# Editing an antibody against a Txe/YoeB family toxin

The starting design is an antibody Fv, a paired heavy-chain and light-chain variable domain, modelled against a Txe/YoeB family addiction module toxin from Actinomycetes. It sits over a long target loop and the arginines of a neighbouring helix and strand.

Target sequence: MRVSFTTAGWEDYRCWQSEDRAVLRRVNRVIDDICRDDPFTGIGKPERLRYGVDAWSRRIDGEHRLVYRVEGESLLILQARYHY

Starting design: VH: EVQLVESGGGLVKPGGSLKLSCAASGFTFSDYWMSWVRQTPEKRLELVAHISKLGDTIYYPDTVKGRFTISRDNAKNTLYLQMSSLKSEDTAMYYCTRESKKGDGFDYWGQGTTLTVSS VL: DIVMTQSHKFMSTSVGDRVSITCKASQDIEGFLAWYQQRPGQSPKLLIYSASKRHTGVPDRFTGSGSGTDFTFTISSVQAEDLAVYYCQQDDNDPYTFGGGTKLEIK

Residues are numbered sequentially along each chain, not by an antibody scheme. Heavy-chain W33 lies against target K45 and E47, while heavy-chain E99 and K53 form salt bridges with those residues, respectively. Light-chain D28, E30, D91 and D92 face the positive patch of target R26, R29 and R59. Light-chain F32 rests against target R26, R59 and D61, and light-chain D92 and N93 meet target I43.

All structures and outcomes here come from computational prediction rather than measurement, so real binding may differ.

## 1. Heavy-chain K53Y/light-chain E30L

What happens when charged residues in CDR-H2 and CDR-L1 become tyrosine and leucine?

The design is predicted to bind about as tightly as the start, which remains the running best. Heavy-chain Y53 replaces the salt bridge to target E47 with a hydrogen bond and lies against target E47 and R50. Light-chain L30 still touches target R26 but cannot pair with the charge of R26 or R29, and light-chain N93 gains contact with target G42. New packing may offset the lost charge pairs, though the edits cannot be judged separately.

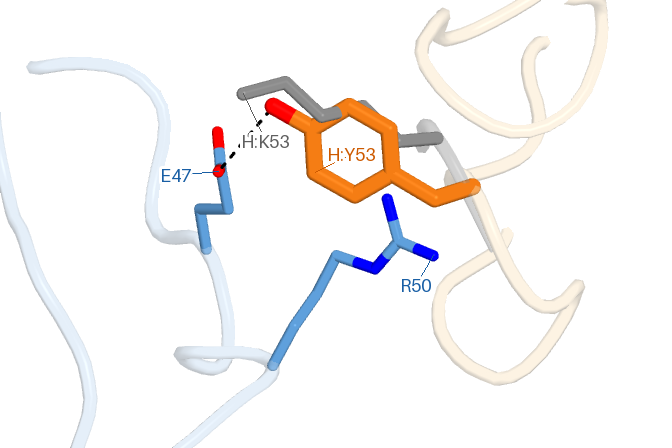
Heavy-chain K53Y, with the old side chain in gray, the new one in orange and target E47 and R50 in blue. Throughout, dashed lines are the polar contacts of just the one model drawn; the description keeps to bonds found in a majority of the models.

## 2. Light-chain Y96Q

How does glutamine compare with this CDR-L3 tyrosine?

It is predicted to bind more weakly, and the edit is dropped. Light-chain Y96 only grazes target K45, and the variant cannot be placed reliably on the target. So slight a contact does not explain the loss. The ring may instead support the surrounding antibody loops.

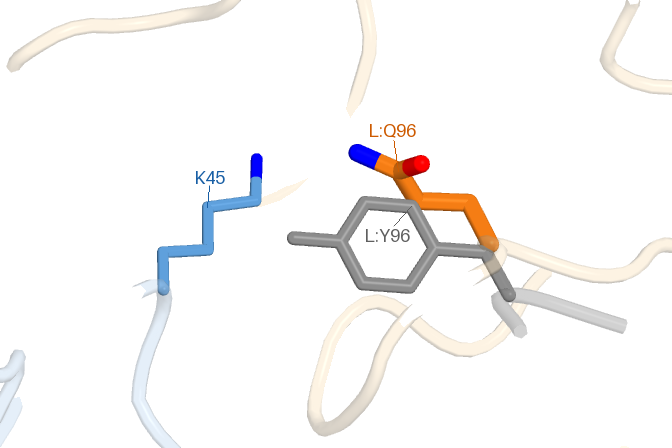
Light-chain Y96Q beside target K45.

## 3. Heavy-chain K101W

What does a large aromatic side chain do in CDR-H3?

Predicted binding is essentially unchanged, so the lysine stays. Heavy-chain K101 brushes target R65, whereas the tryptophan lies against target H83, and heavy-chain K102 gains contact with target G62. Extra contact in this area appears to add little.

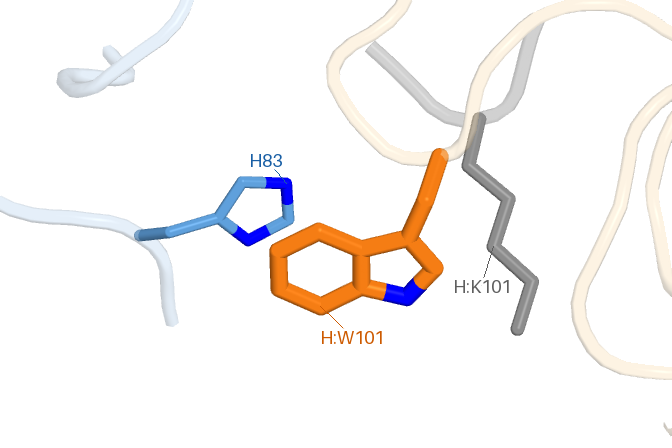
Heavy-chain K101W with target H83.

## 4. Heavy-chain T57V

Does it matter if a hydroxyl in CDR-H2 becomes a methyl?

The variant is predicted to bind much like the running best and is not kept. Threonine skims target P46 and W56, while the more hydrophobic valine settles against W56. Elsewhere, the backbone hydrogen bond between light-chain D92 and target G44 disappears, which may cancel any local gain.

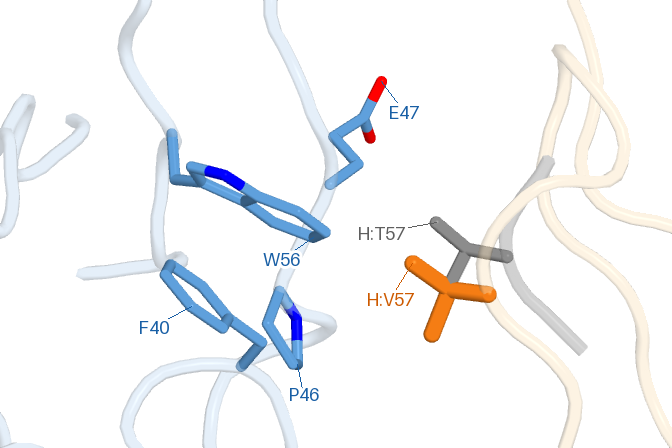
Heavy-chain T57V among target F40, P46, E47 and W56.

## 5. Heavy-chain D56Y/light-chain D92Y

What follows when aspartates in CDR-H2 and CDR-L3 both become tyrosine?

This design is predicted to bind far more weakly, and neither edit is retained. Heavy-chain D56 hardly meets target R48, but light-chain D92 forms a salt bridge with target R26, touches I43 and hydrogen-bonds to the G44 backbone. The variant has no dependable modelled position. Losing the light-chain acid is the likelier cause, although this step does not isolate it.

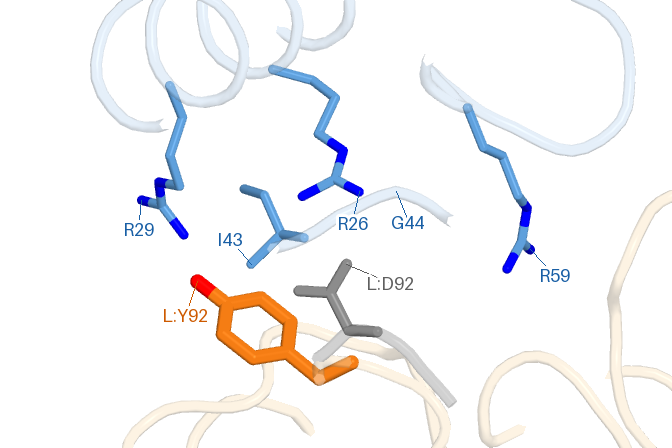
Light-chain D92Y with target R26, R29, I43, G44 and R59.

## 6. Heavy-chain S30G

What is the effect of removing a small CDR-H1 side chain?

There is no clear change in predicted binding, and serine is retained. Its backbone hydrogen-bonds to target R50, while glycine makes no consistent contact. Heavy-chain K53 also stops packing against target E47, and heavy-chain K102 meets target G62. The hydrogen bond to R50 seems dispensable.

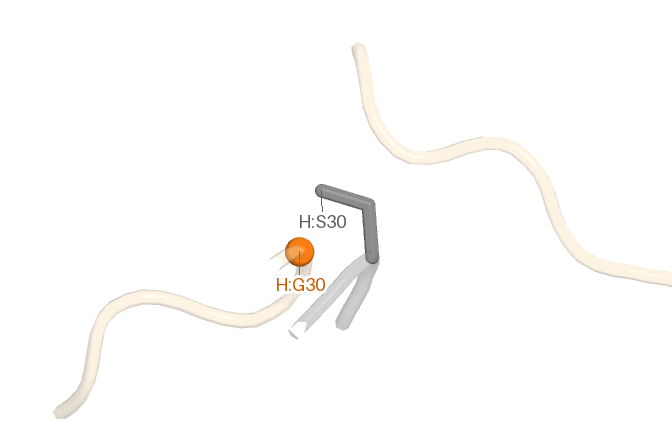
Heavy-chain S30G, with no target residue near enough to draw.

## 7. Heavy-chain D56E

How does the design respond to a longer acid in CDR-H2?

It is predicted to bind about equally well, leaving the running best in place. Aspartate lightly touches target R48. Glutamate reaches target R50 but also approaches the like charge of target E47, and heavy-chain K53 loses its packing and salt bridge with E47. The added contact and the poorer charge arrangement may balance.

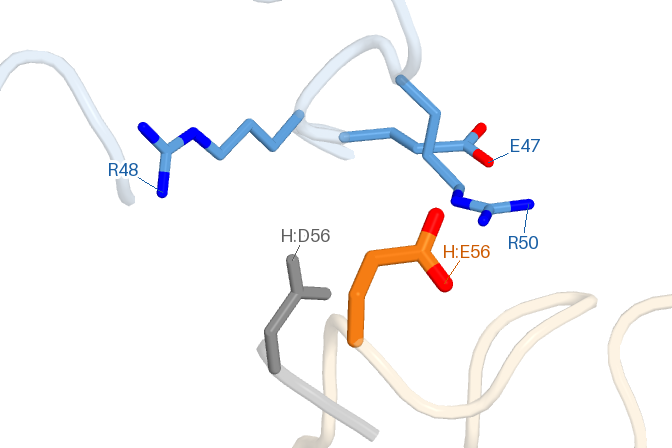
Heavy-chain D56E near target E47, R48 and R50.

## 8. Heavy-chain W33N/K53N

What happens with asparagine at these positions in CDR-H1 and CDR-H2?

The pair is predicted to bind more weakly and is set aside. Heavy-chain W33 covers target K45 and E47 and hydrogen-bonds to E47, which also pairs with heavy-chain K53. Asparagine offers neither a broad ring nor a charge, and the variant's placement is uncertain. Since step 1 tolerates tyrosine at heavy-chain position 53, suspicion falls on the lost tryptophan, but N53 could also contribute.

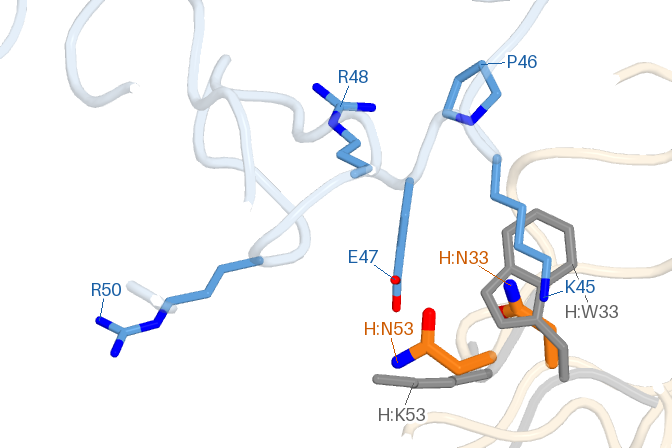
Heavy-chain W33N/K53N with target K45, P46, E47, R48 and R50.

## 9. Heavy-chain G103S/light-chain D94S

What do serines in CDR-H3 and CDR-L3 do?

Predicted binding stays about level, and neither is carried forward. The backbone hydrogen bond from heavy-chain G103 to target R59 gives way to a glancing contact. Light-chain position 94 has no persistent target contact with either side chain. This suggests that an acid without a partner contributes little, even near a positive surface.

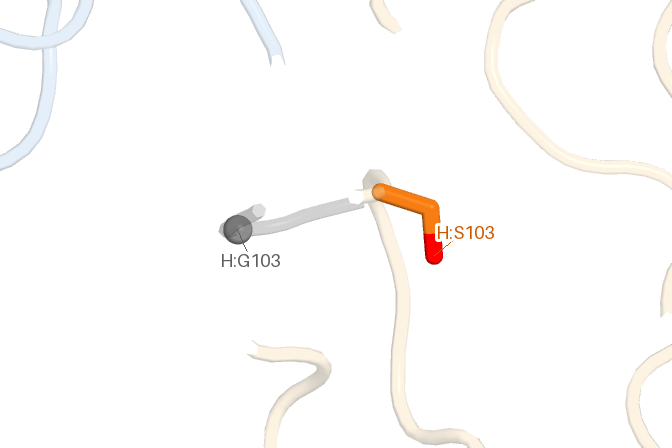
Heavy-chain G103S, with the old binder overlaid on the new pose and no target residue close enough to draw.

## 10. Heavy-chain K101H/light-chain F32L

How does histidine in CDR-H3 fare together with leucine in CDR-L1?

The result is predicted to bind far more weakly, so the running best stands. Heavy-chain K101 scarcely reaches target R65, whereas light-chain F32 lies against target R26, R59 and D61. No trustworthy arrangement emerges for the variant. A flat aromatic ring suits arginine's planar end better than branched leucine does, and step 3 tolerates replacing heavy-chain K101. F32L is therefore the more plausible cause, though it is not tested alone.

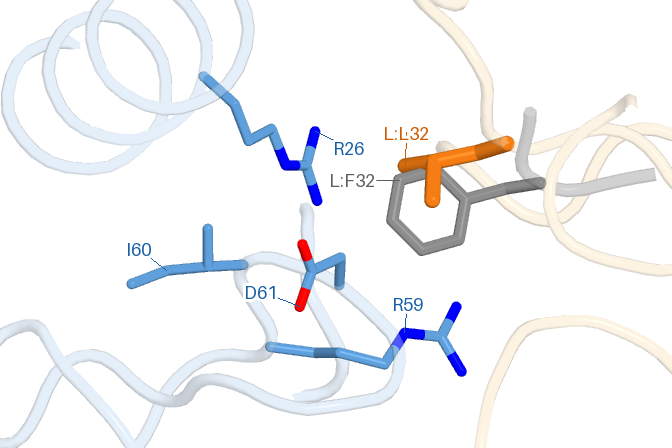
Light-chain F32L with target R26, R59, I60 and D61.

## 11. Light-chain D92E

What does lengthening this CDR-L3 acid do?

The design is predicted to bind far more tightly and becomes the running best. Glutamate preserves the salt bridge to target R26, the contact with I43 and the backbone hydrogen bond with G44, and adds a salt bridge to target R29. Its extra methylene probably lets the carboxylate reach between the helix arginines. The gain comes even though heavy-chain K53 loses its packing and salt bridge with target E47.

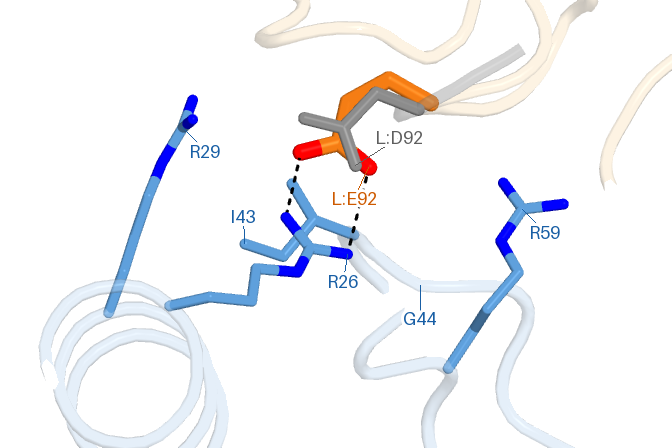
Light-chain D92E with target R26, R29, I43, G44 and R59.

## 12. Heavy-chain T57P/E99D

What comes of a proline in CDR-H2 and a shorter acid in CDR-H3?

This variant is predicted to bind more tightly, and both edits join light-chain D92E in the running best. Threonine only skirts target P46, E47, R48 and W56, while proline fits against E47 and W56. Heavy-chain D99 keeps the salt bridge to target K45. Heavy-chain K53 regains its packing and salt bridge with target E47, and heavy-chain L54 meets target R50. Proline may hold CDR-H2 in a suitable shape, but this step alone cannot divide the credit.

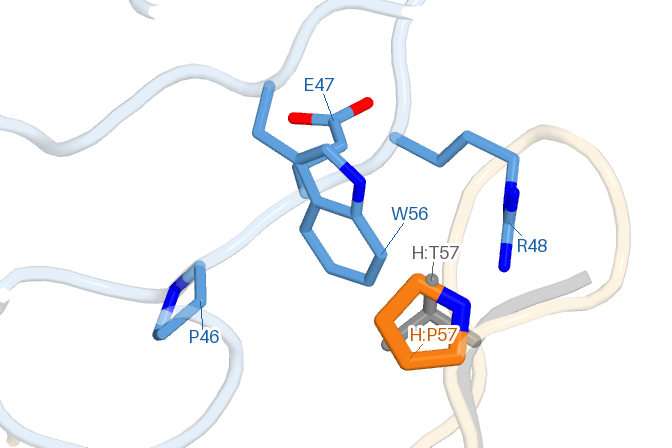
Heavy-chain T57P with target P46, E47, R48 and W56.

## 13. Light-chain N93Y

How does tyrosine compare with asparagine in CDR-L3?

With tyrosine, the design is predicted to bind more weakly, so asparagine stays. Light-chain N93 rests on target G42 and I43. Tyrosine keeps the I43 contact and hydrogen-bonds to target R29, but light-chain E92 loses its backbone hydrogen bond with target G44, and heavy-chain P57 loses contact with target E47. The bulkier ring may shift the antibody out of its close fit.

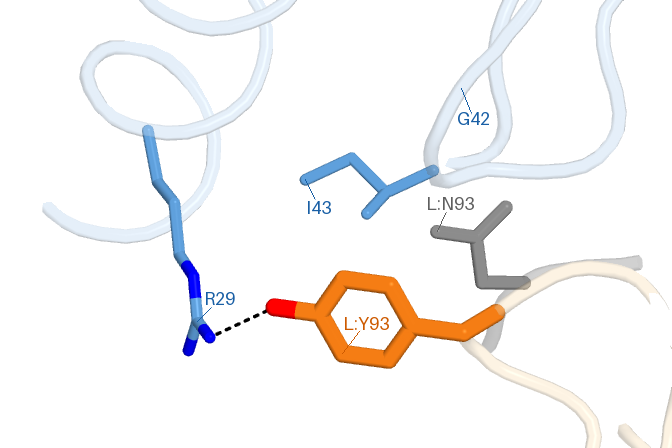
Light-chain N93Y beside target R29, G42 and I43.

## 14. Heavy-chain P57T

What happens when threonine returns to CDR-H2 while heavy-chain D99 remains?

The reversal is predicted to bind more weakly, and proline is kept. Its packing against target E47 and W56 gives way to faint contacts with P46, R48 and W56. This isolates a benefit from proline, while leaving the value of heavy-chain E99D open. Valine also reaches target W56 in step 4 without a net gain, so proline's rigidity or its E47 contact may be what matters.

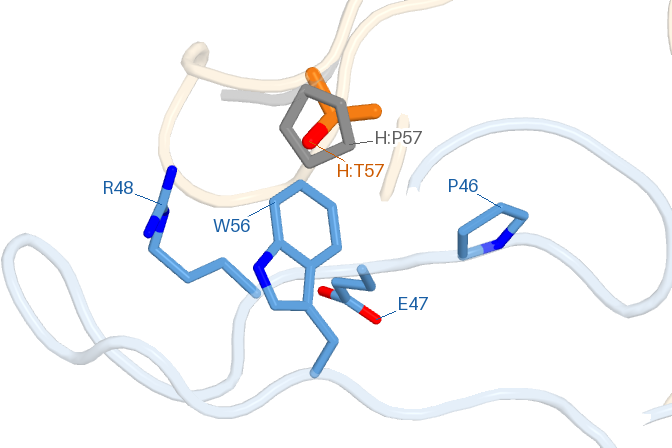
Heavy-chain P57T with target P46, E47, R48 and W56.

## 15. Heavy-chain D99E/light-chain E92F

What results from restoring glutamate in CDR-H3 and placing phenylalanine in CDR-L3?

The combination is predicted to bind far more weakly and is discarded. Heavy-chain D99 pairs with target K45, and light-chain E92 with target R26 and R29. The variant's own contacts are too uncertain to read. Heavy-chain E99 pairs with K45 in earlier designs, so the large loss more likely comes from removing the light-chain charge, consistent with step 5.

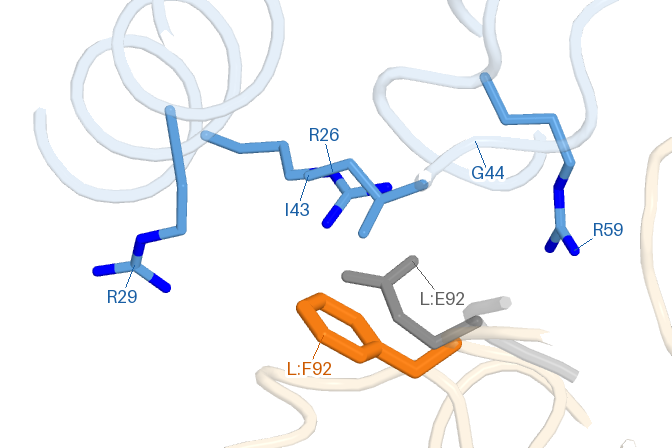
Light-chain E92F with target R26, R29, I43, G44 and R59.

## 16. Light-chain F32Y

What does adding a hydroxyl to this CDR-L1 ring do?

The edited antibody is predicted to bind more weakly, and phenylalanine remains. Tyrosine still lies against target R26 and R59 and adds a hydrogen bond to the target I60 backbone, while heavy-chain Y59 gains contact with target T41. These contacts do not account for the loss. Stripping water from the hydroxyl may cost more than its new bond returns.

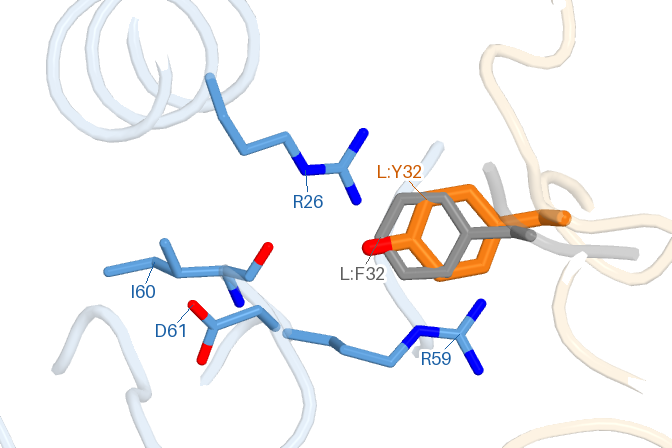
Light-chain F32Y with target R26, R59, I60 and D61.

## What this target wants

The overall best is the design from step 12, carrying heavy-chain T57P/E99D and light-chain D92E. It is predicted to bind far more tightly than the start, with moderate confidence in the modelled interface.

Final design: VH: EVQLVESGGGLVKPGGSLKLSCAASGFTFSDYWMSWVRQTPEKRLELVAHISKLGDPIYYPDTVKGRFTISRDNAKNTLYLQMSSLKSEDTAMYYCTRDSKKGDGFDYWGQGTTLTVSS VL: DIVMTQSHKFMSTSVGDRVSITCKASQDIEGFLAWYQQRPGQSPKLLIYSASKRHTGVPDRFTGSGSGTDFTFTISSVQAEDLAVYYCQQDENDPYTFGGGTKLEIK

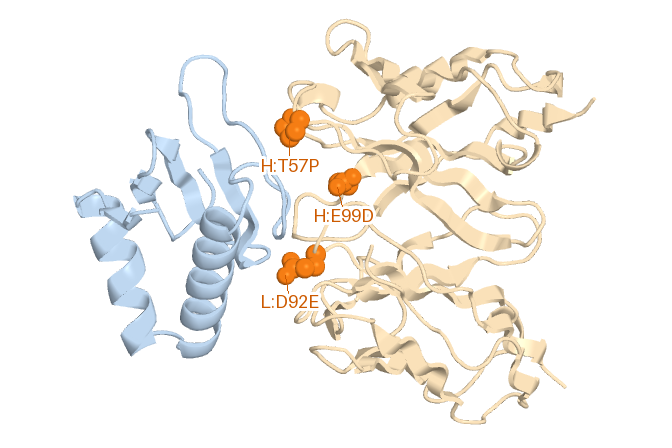
The whole final complex, with the target in pale blue, the binder in pale orange and side chains that differ from the start as orange spheres.

On the light chain, the predictions favor acids that reach the target's arginines. Glutamate at position 92 is the clearest case, spanning target R26 and R29 while its backbone bonds to target G44. Light-chain D28 and E30 engage the same helix, and light-chain D91 pairs with target R59. Phenylalanine is preferred at light-chain position 32, and a compact asparagine at 93.

On the heavy chain, they favor proline at position 57, against target E47 and W56. They also support keeping heavy-chain W33 across target K45, P46 and E47, although it is never edited alone. Either acid at heavy-chain position 99 pairs with target K45. Heavy-chain K53 and D56 complement the charges of target E47 and R48, and heavy-chain Y59 hydrogen-bonds to the target backbone at F40 and P46.

The predictions argue against aromatic residues at light-chain position 93 and probably 92, against tyrosine and probably leucine at light-chain 32, and against glutamine at light-chain 96. Extra contacts alone do not reliably tighten predicted binding. This target appears to reward charges with the reach to meet their partners and side chains that preserve a close fit along its loop.